# Tuning a nanobody against an oxidoreductase C-terminal domain

The target, a bacterial oxidoreductase C-terminal domain-containing protein: AGLSTGHDRAVLRGDPATRSFSVVYLKQGRVIAIDCVNATKDYVQGRMIVTAGLQATPGQLADTRTPLKELLAS

The starting nanobody: QVQLVETGGGLVQAGGSLRLSCAASGRTSSIKDLAWFRQAPGTEREFVALIRRNGGARYADSVKGRFVISRDNDKNMAYLQMNSLKSEDTAIYYCGAAVRDPSSGRTVNVYEFYWGQGTQVTVSS

The predicted pose of the binder on its target:
Amino acid sequence: AGLSTGHDRAVLRGDPATRSFSVVYLKQGRVIAIDCVNATKDYVQGRMIVTAGLQATPGQLADTRTPLKELLAS
Amino acid sequence: QVQLVETGGGLVQAGGSLRLSCAASGRTSSIKDLAWFRQAPGTEREFVALIRRNGGARYADSVKGRFVISRDNDKNMAYLQMNSLKSEDTAIYYCGAAVRDPSSGRTVNVYEFYWGQGTQVTVSS
């Protein structure tokens, strides 16, 4: 979802060794795109946070214990 | 920052072999894992193989026994030897790297993930 052009961070969410992960692209702290590999919940919720232009830290995005949509409630 | 460049793609007949190379540059000492993924038109990018710094390798079931991943830590290279190729292996193959973020520090381990530009592999029947 989204276009990653112009990003300044590419935050890994999940573990590539488990075959299921996402890459969240930031520009100045704003989520501008997400790539998902075999990560259905992140795929669905990632579209929401990209559309919203969510402002988040790399640490918040890397923590897989927090579903992506829950970051919108902050 | 890590840049990845894939080479070795091309056209090959079914049953044939290709060897893909991925050259990493930049902050290569921070690379934890090197991996190969592939994406065919109209599909999502899928895992092919991953190799850890210590040489431990993992493979997708669809390629196990046919593909071999290796890495040369001194040259910052990853290789994918693809044998017994099938038409189903036709895809753009991407190198990927999981890289430790040096600013992540003490409270949360943060990694970044970088993709190469991709190299086309076409297997004709």
């Amino acid at each position: 979802a989204g276009l990653s052009t112009g990003h300044d961070r590419a935050v890994l969410r999940g573990d590539p060794a488990t075959r299921s992960f996402s890459v969240v692209y930031l520009k100045q702290g704003r989520v501008i795109a997400i790539d998902c590999v075999n990560a259905t919940k992140d795929y669905v919720q990632g579209r929401m946070i990209v559309t919203a232009g969510l402002q988040a830290t790399p640490g918040q995005l890397a923590d897989t214990r927090t579903p992506l949509k829950e970051l919108l409630a902050s | 920052q890590v840049q990845l460049v894939e080479t070795g793609g091309g056209l090959v007949q079914a049953g044939g072999s290709l060897r893909l190379s991925c050259a990493a540059s930049g902050r290569t000492s921070s690379i934890k894992d090197l991996a190969w993924f592939r994406q065919a038109p109209g599909t999502e990018r899928e895992f092919v193989a991953l190799i850890r710094r210590n040489g431990g390798a993992r493979y997708a079931d669809s390629v196990k026994g046919r593909f071999v991943i290796s890495r040369d830590n001194d040259k910052n290279m990853a290789y994918l030897q693809m044998n017994s190729l099938k038409s189903e292996d036709t895809a753009i193959y991407y190198c990927g790297a999981a890289v430790r973020d040096p600013s992540s520090g003490r409270t949360v381990n943060v990694y970044e993930f970088y993709w190469g530009q991709g190299t086309q592999v076409t297997v004709s029947s």

The site centers on target strands carrying R9 to L12, F21, V23, D35 and V37, bordered by P16, A17, R19 and P58. The nanobody's CDR3 pairs backbone to backbone with target A10 and L12, its CDR2 lies against P16, A17 and R19, and its framework aromatics cover F21 and V37. Numbering runs sequentially along each chain, without an antibody scheme.

All structures and outcomes here come from computation, not from an assay. Each candidate carries substitutions in the nanobody and is compared with the parent, the best design so far.

## The CDR2 flank and the CDR3 strand

Y59->K/S103->A is predicted to be neutral. In CDR2, Y59 hydrogen-bonds to target R19 through its backbone, and lysine does the same. In CDR3, S103 only grazes target R9, so alanine has little to lose. The starting design remains the parent.

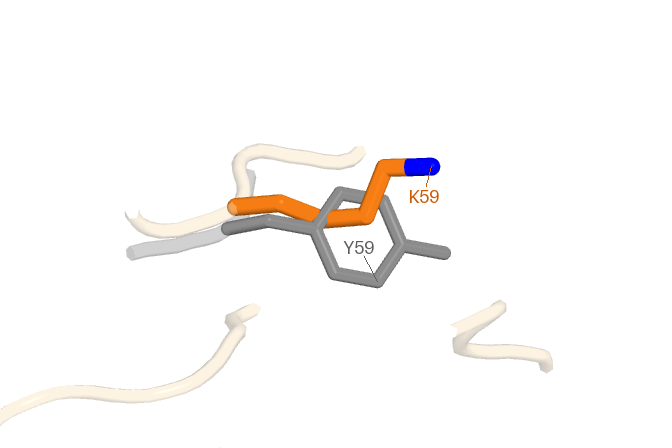
Y59->K, with the old side chain gray and the new one orange; target residues, blue in these close-ups, are too distant to appear here. In every panel, a dashed line is a polar contact in that particular model; the description keeps to bonds found in a majority of the models.

Y111->T/F113->L is predicted to impair binding. These CDR3 residues make the backbone pairing: Y111 bonds to and rests on target L12, while F113 bonds to A10 and contacts L12, P16, F21 and V23. Removing both rings may weaken that packing, but the candidate cannot be placed reliably on the target, and neither substitution can be blamed alone.

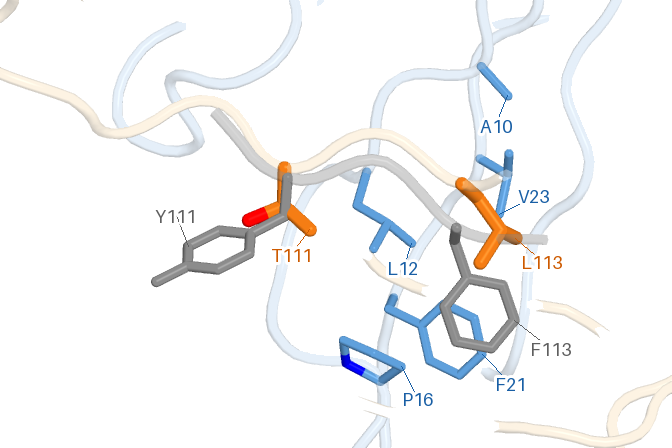
Y111->T/F113->L, with target A10, L12, P16, F21 and V23.

L50->I/F113->G is predicted to be strongly deleterious. The parent's L50, in CDR2, lies against target P16 and A17. Isoleucine reshapes that contact, while glycine removes the side chain at 113 and loosens the backbone. No dependable pose emerges; an unfilled hydrophobic patch is a plausible cause.

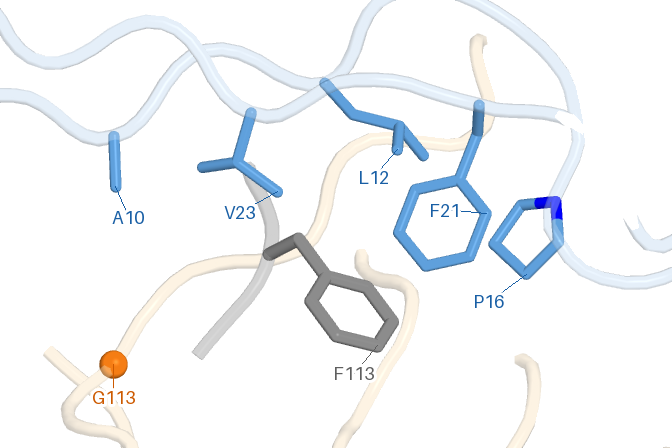
F113->G, laid onto the parent's pose, with target A10, L12, P16, F21 and V23.

With Y59->Q/N109->D, predicted binding is essentially unchanged. Glutamine gives up the backbone bond to target R19 and only brushes it, while CDR3 position 109 has no persistent contact as either residue. The R19 bond appears dispensable, and the parent stays.

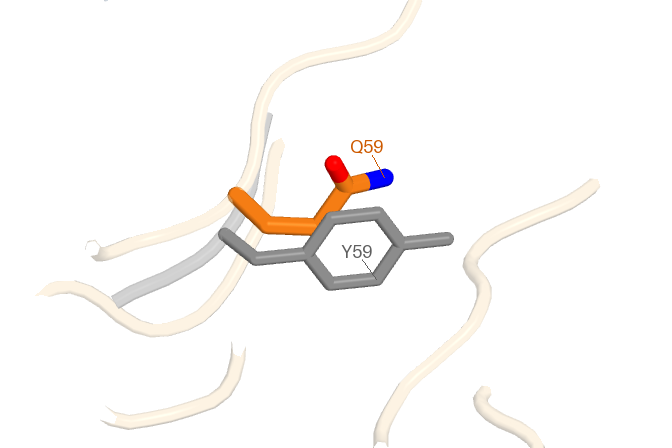
Y59->Q, with no target residue near enough to be drawn.

Y111->I/F113->Y is predicted to be deleterious. Isoleucine replaces the ring over target L12 with a branched chain, and tyrosine adds a hydroxyl where F113 meets nonpolar target side chains. Either could disturb the paired strand, but the modelled complex is too uncertain to show how.

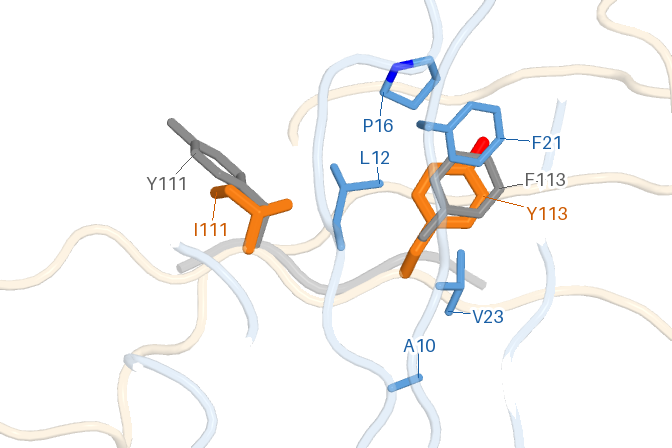
Y111->I/F113->Y, with target A10, L12, P16, F21 and V23.

On its own, Y59->H is predicted to be neutral. Histidine makes no lasting contact with the target, so the bond to R19 again disappears at no evident cost. The parent is unchanged.

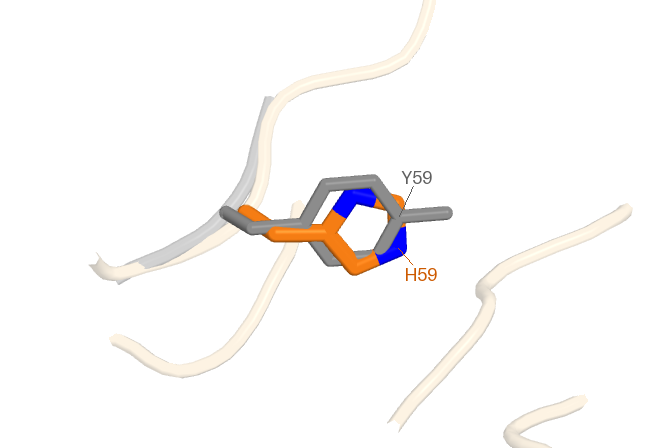
Y59->H, with no target residue close enough to show.

## Beside target R9 and R19

E112->P is predicted to impair binding severely. The parent's E112 sits between the two strand-pairing residues of CDR3, forming a salt bridge with target R9 and touching A10. Proline removes the charge, lacks a backbone NH and restricts the chain's shape. Without a credible pose, lost charge and backbone distortion both remain possible causes.

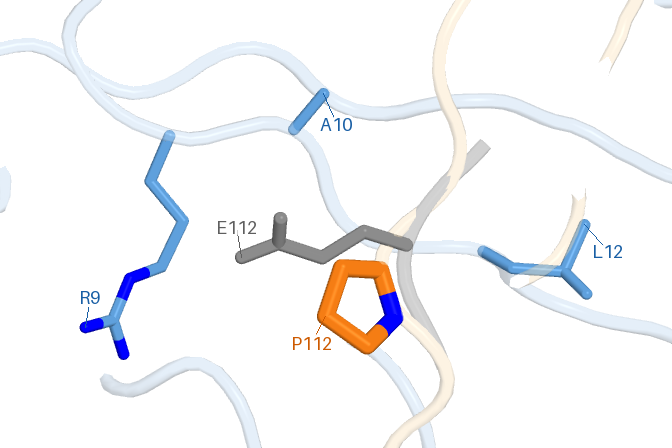
E112->P, with target R9, A10 and L12.

R58->Y/Y59->N leaves predicted binding about the same. In CDR2, R58 leans on target A17 and hydrogen-bonds to its backbone, whereas tyrosine finds no stable contact. N59 is only marginally in touch with target R19. These polar contacts seem to contribute little, and the parent is kept.

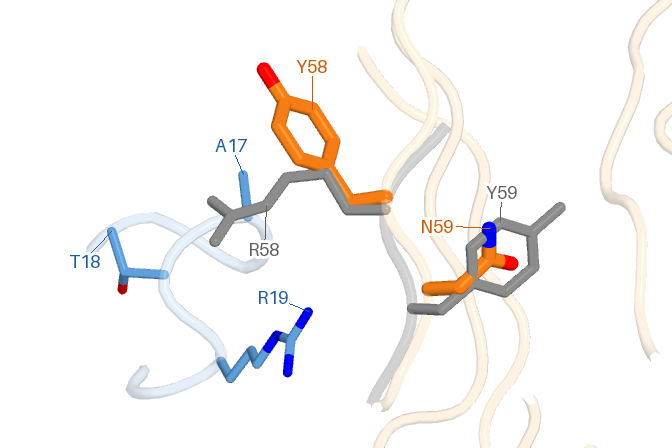
R58->Y/Y59->N, with target A17, T18 and R19.

S103->G/E112->Y is predicted to be neutral. Glycine drops a faint contact with target R9, and tyrosine trades the E112 salt bridge for packing along R9, A10 and V11. The nanobody's D101 also loses its bridge to R9. Packing can apparently stand in for charge pairing here, which suggests that proline's problem lies in the backbone. Neither substitution is carried forward.

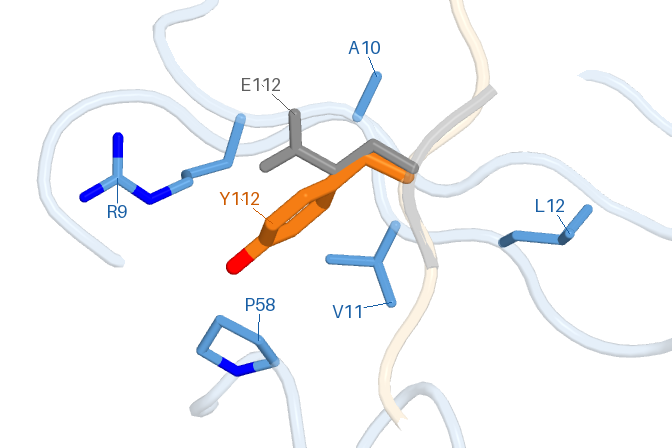
E112->Y, with target R9, A10, V11, L12 and P58.

D101->E/E112->P is predicted to be deleterious. Both CDR3 positions form salt bridges with target R9 in the parent. Glutamate keeps the charge at 101 on a longer arm, yet the candidate finds no reliable placement. Proline, already costly alone, is the likelier cause.

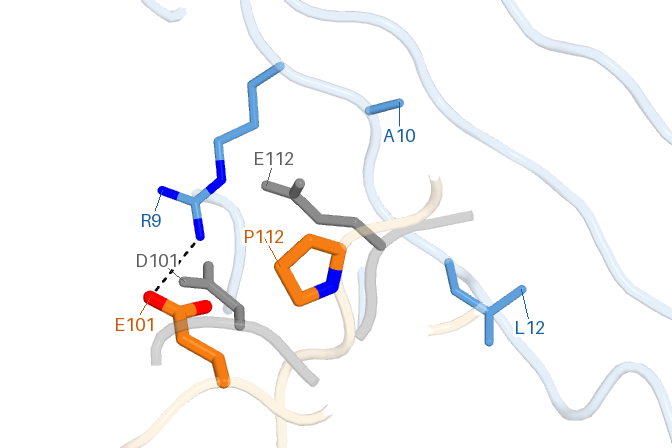
D101->E/E112->P, with target R9, A10 and L12.

## Around target P16 and F21

L50->M/F113->V is predicted to improve binding. Methionine keeps leucine's contacts with target P16 and A17. Valine preserves the backbone bond to A10 and packs against A10, L12 and V23, letting go of P16 and F21.

The surroundings shift as well. Nanobody F47 moves from target R19 onto F21 and V37, and K32 in CDR1 gains a salt bridge with target D15, while W115 leaves F21 and E112 leaves A10. Valine favors strand geometry, and its compactness may let the surfaces settle differently, although this pair does not isolate its effect. The candidate becomes the parent.

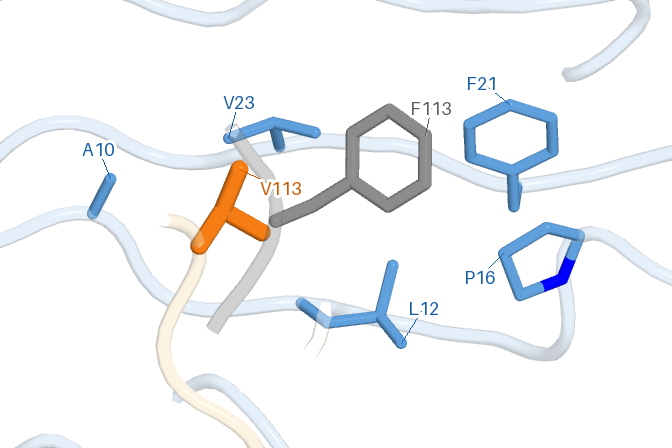
F113->V, with target A10, L12, P16, F21 and V23.

R58->L/E112->I is predicted to be beneficial. In the current parent, R58 hydrogen-bonds to the backbone of target P16 and T18 and touches A17 and T18; leucine lies against R19 instead. Isoleucine gives up the salt bridge with target R9 but still packs against it. An arginine's aliphatic stem can be a good partner for nonpolar side chains, which may explain both contacts.

Elsewhere, framework E44 reaches target A1, F37 shifts from target F21 and V37 to D35, and M50 loses A17. The two substitutions share the credit and pass into the new parent.

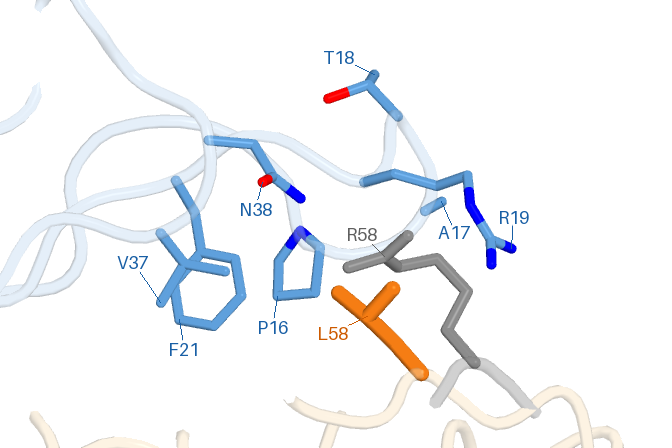
R58->L, with target P16, A17, T18, R19, F21, V37 and N38.

## The packing at target L12, P16 and P58

For V110->K/Y111->I, the prediction is a large loss of binding. In the parent's CDR3, V110 rests on target P58 and Y111 on L12. Lysine brings a charge to a nonpolar contact, and isoleucine again removes the ring. No trustworthy pose is available to separate these effects.

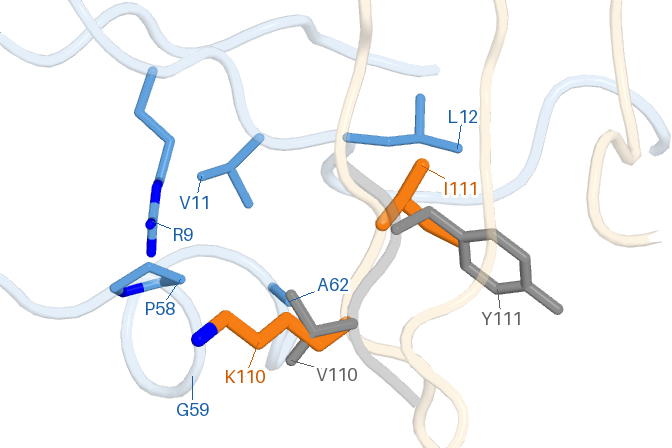
V110->K/Y111->I, laid onto the parent's pose, with target R9, V11, L12, P58, G59 and A62.

M50->L, a return to the starting residue, is predicted to improve binding. Methionine touches only target P16, whereas leucine reaches F21 too, and nanobody D33 no longer sits close to the like charge of target D15. Leucine seems to fit this surface better, hinting that V113 drove the earlier gain, though the background has since changed. This candidate is now the parent.

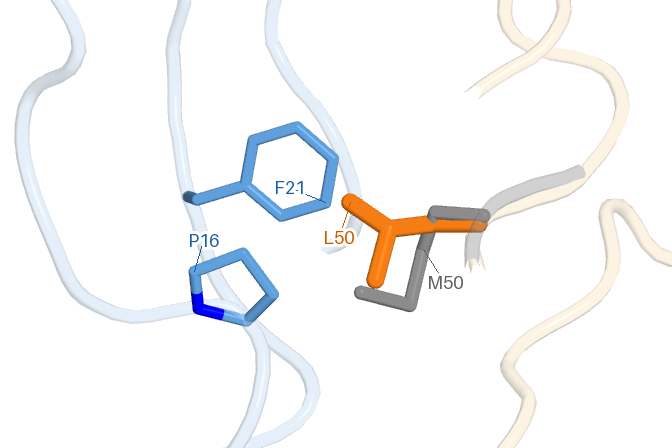
M50->L, with target P16 and F21.

Y111->F is predicted to be neutral. Phenylalanine retains both the backbone bond and the packing with target L12, so the hydroxyl appears unnecessary. Nanobody E44 loses a bond to the backbone of target G2 but also escapes the nearby negative charge of D35. The parent keeps its tyrosine.

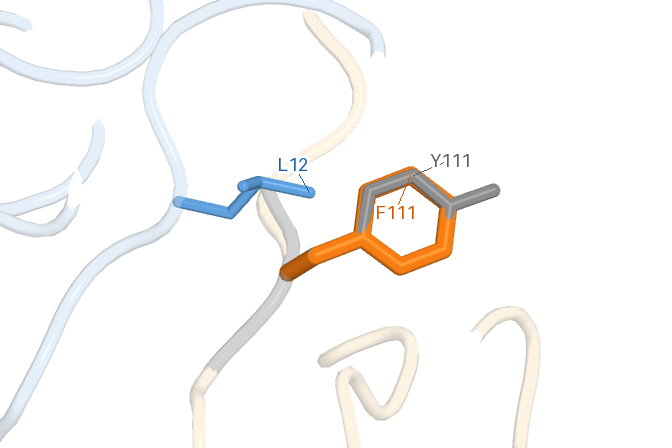
Y111->F, with target L12.

L58->I/V110->I is predicted to impair binding. The parent's L58 contacts target R19 and F21, but isoleucine sits against P16 instead. I110 keeps target P58 and adds G59. Nanobody W115 gains a hydrogen bond to target Y25, while K32 loses its bridge to D15 and E44 loses contacts with A1 and G2. These conservative changes may shift the whole fit, and the parent is retained.

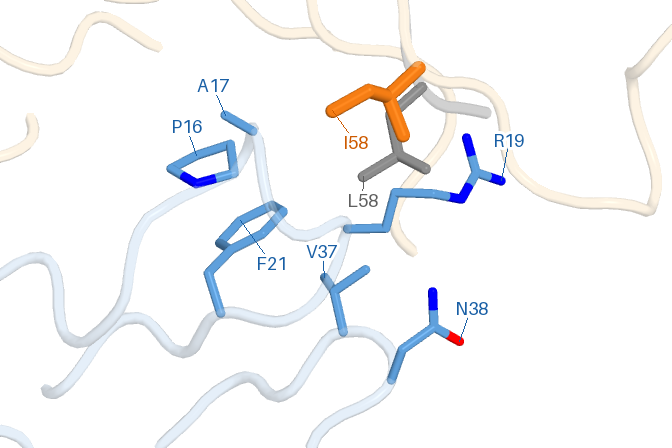
L58->I, with target P16, A17, R19, F21, V37 and N38.

## What this target wants

The best design overall carries R58->L/E112->I/F113->V. It is predicted to bind far better than the start, with a confidently modelled interface.

Its sequence: QVQLVETGGGLVQAGGSLRLSCAASGRTSSIKDLAWFRQAPGTEREFVALIRRNGGALYADSVKGRFVISRDNDKNMAYLQMNSLKSEDTAIYYCGAAVRDPSSGRTVNVYIVYWGQGTQVTVSS

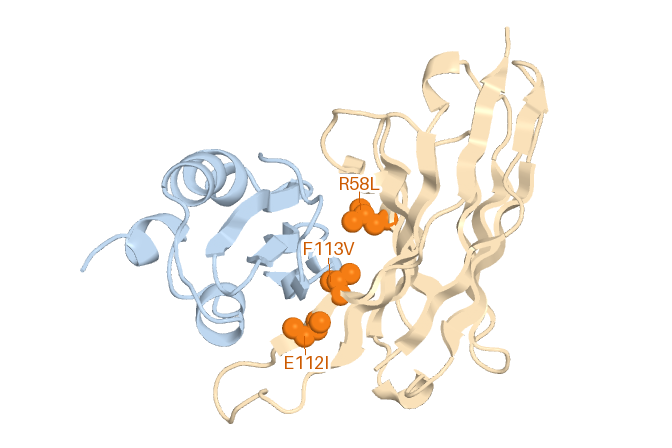
The whole final complex, target pale blue and nanobody pale orange, with side chains that differ from the start as orange spheres.

The predictions favor a CDR3 strand paired with target L12 and A10 through nanobody positions 111 and 113. They favor an aromatic ring at 111, compact valine at 113, and a residue at 112 that packs against target R9, with no need for a salt bridge. Valine at 110 covers target P58.

In CDR2, they favor leucine at 50 and 58, covering target P16, R19 and F21, with framework F47 on F21 and V37. Position 59 is tolerant, as 103 and 109 appear to be.

The clearest thing to avoid is proline at 112. Glycine, leucine or tyrosine at 113, threonine or isoleucine at 111, lysine or isoleucine at 110, and isoleucine at 50 or 58 also appear only in candidates predicted to bind worse, but always with a second substitution, so those warnings are less certain.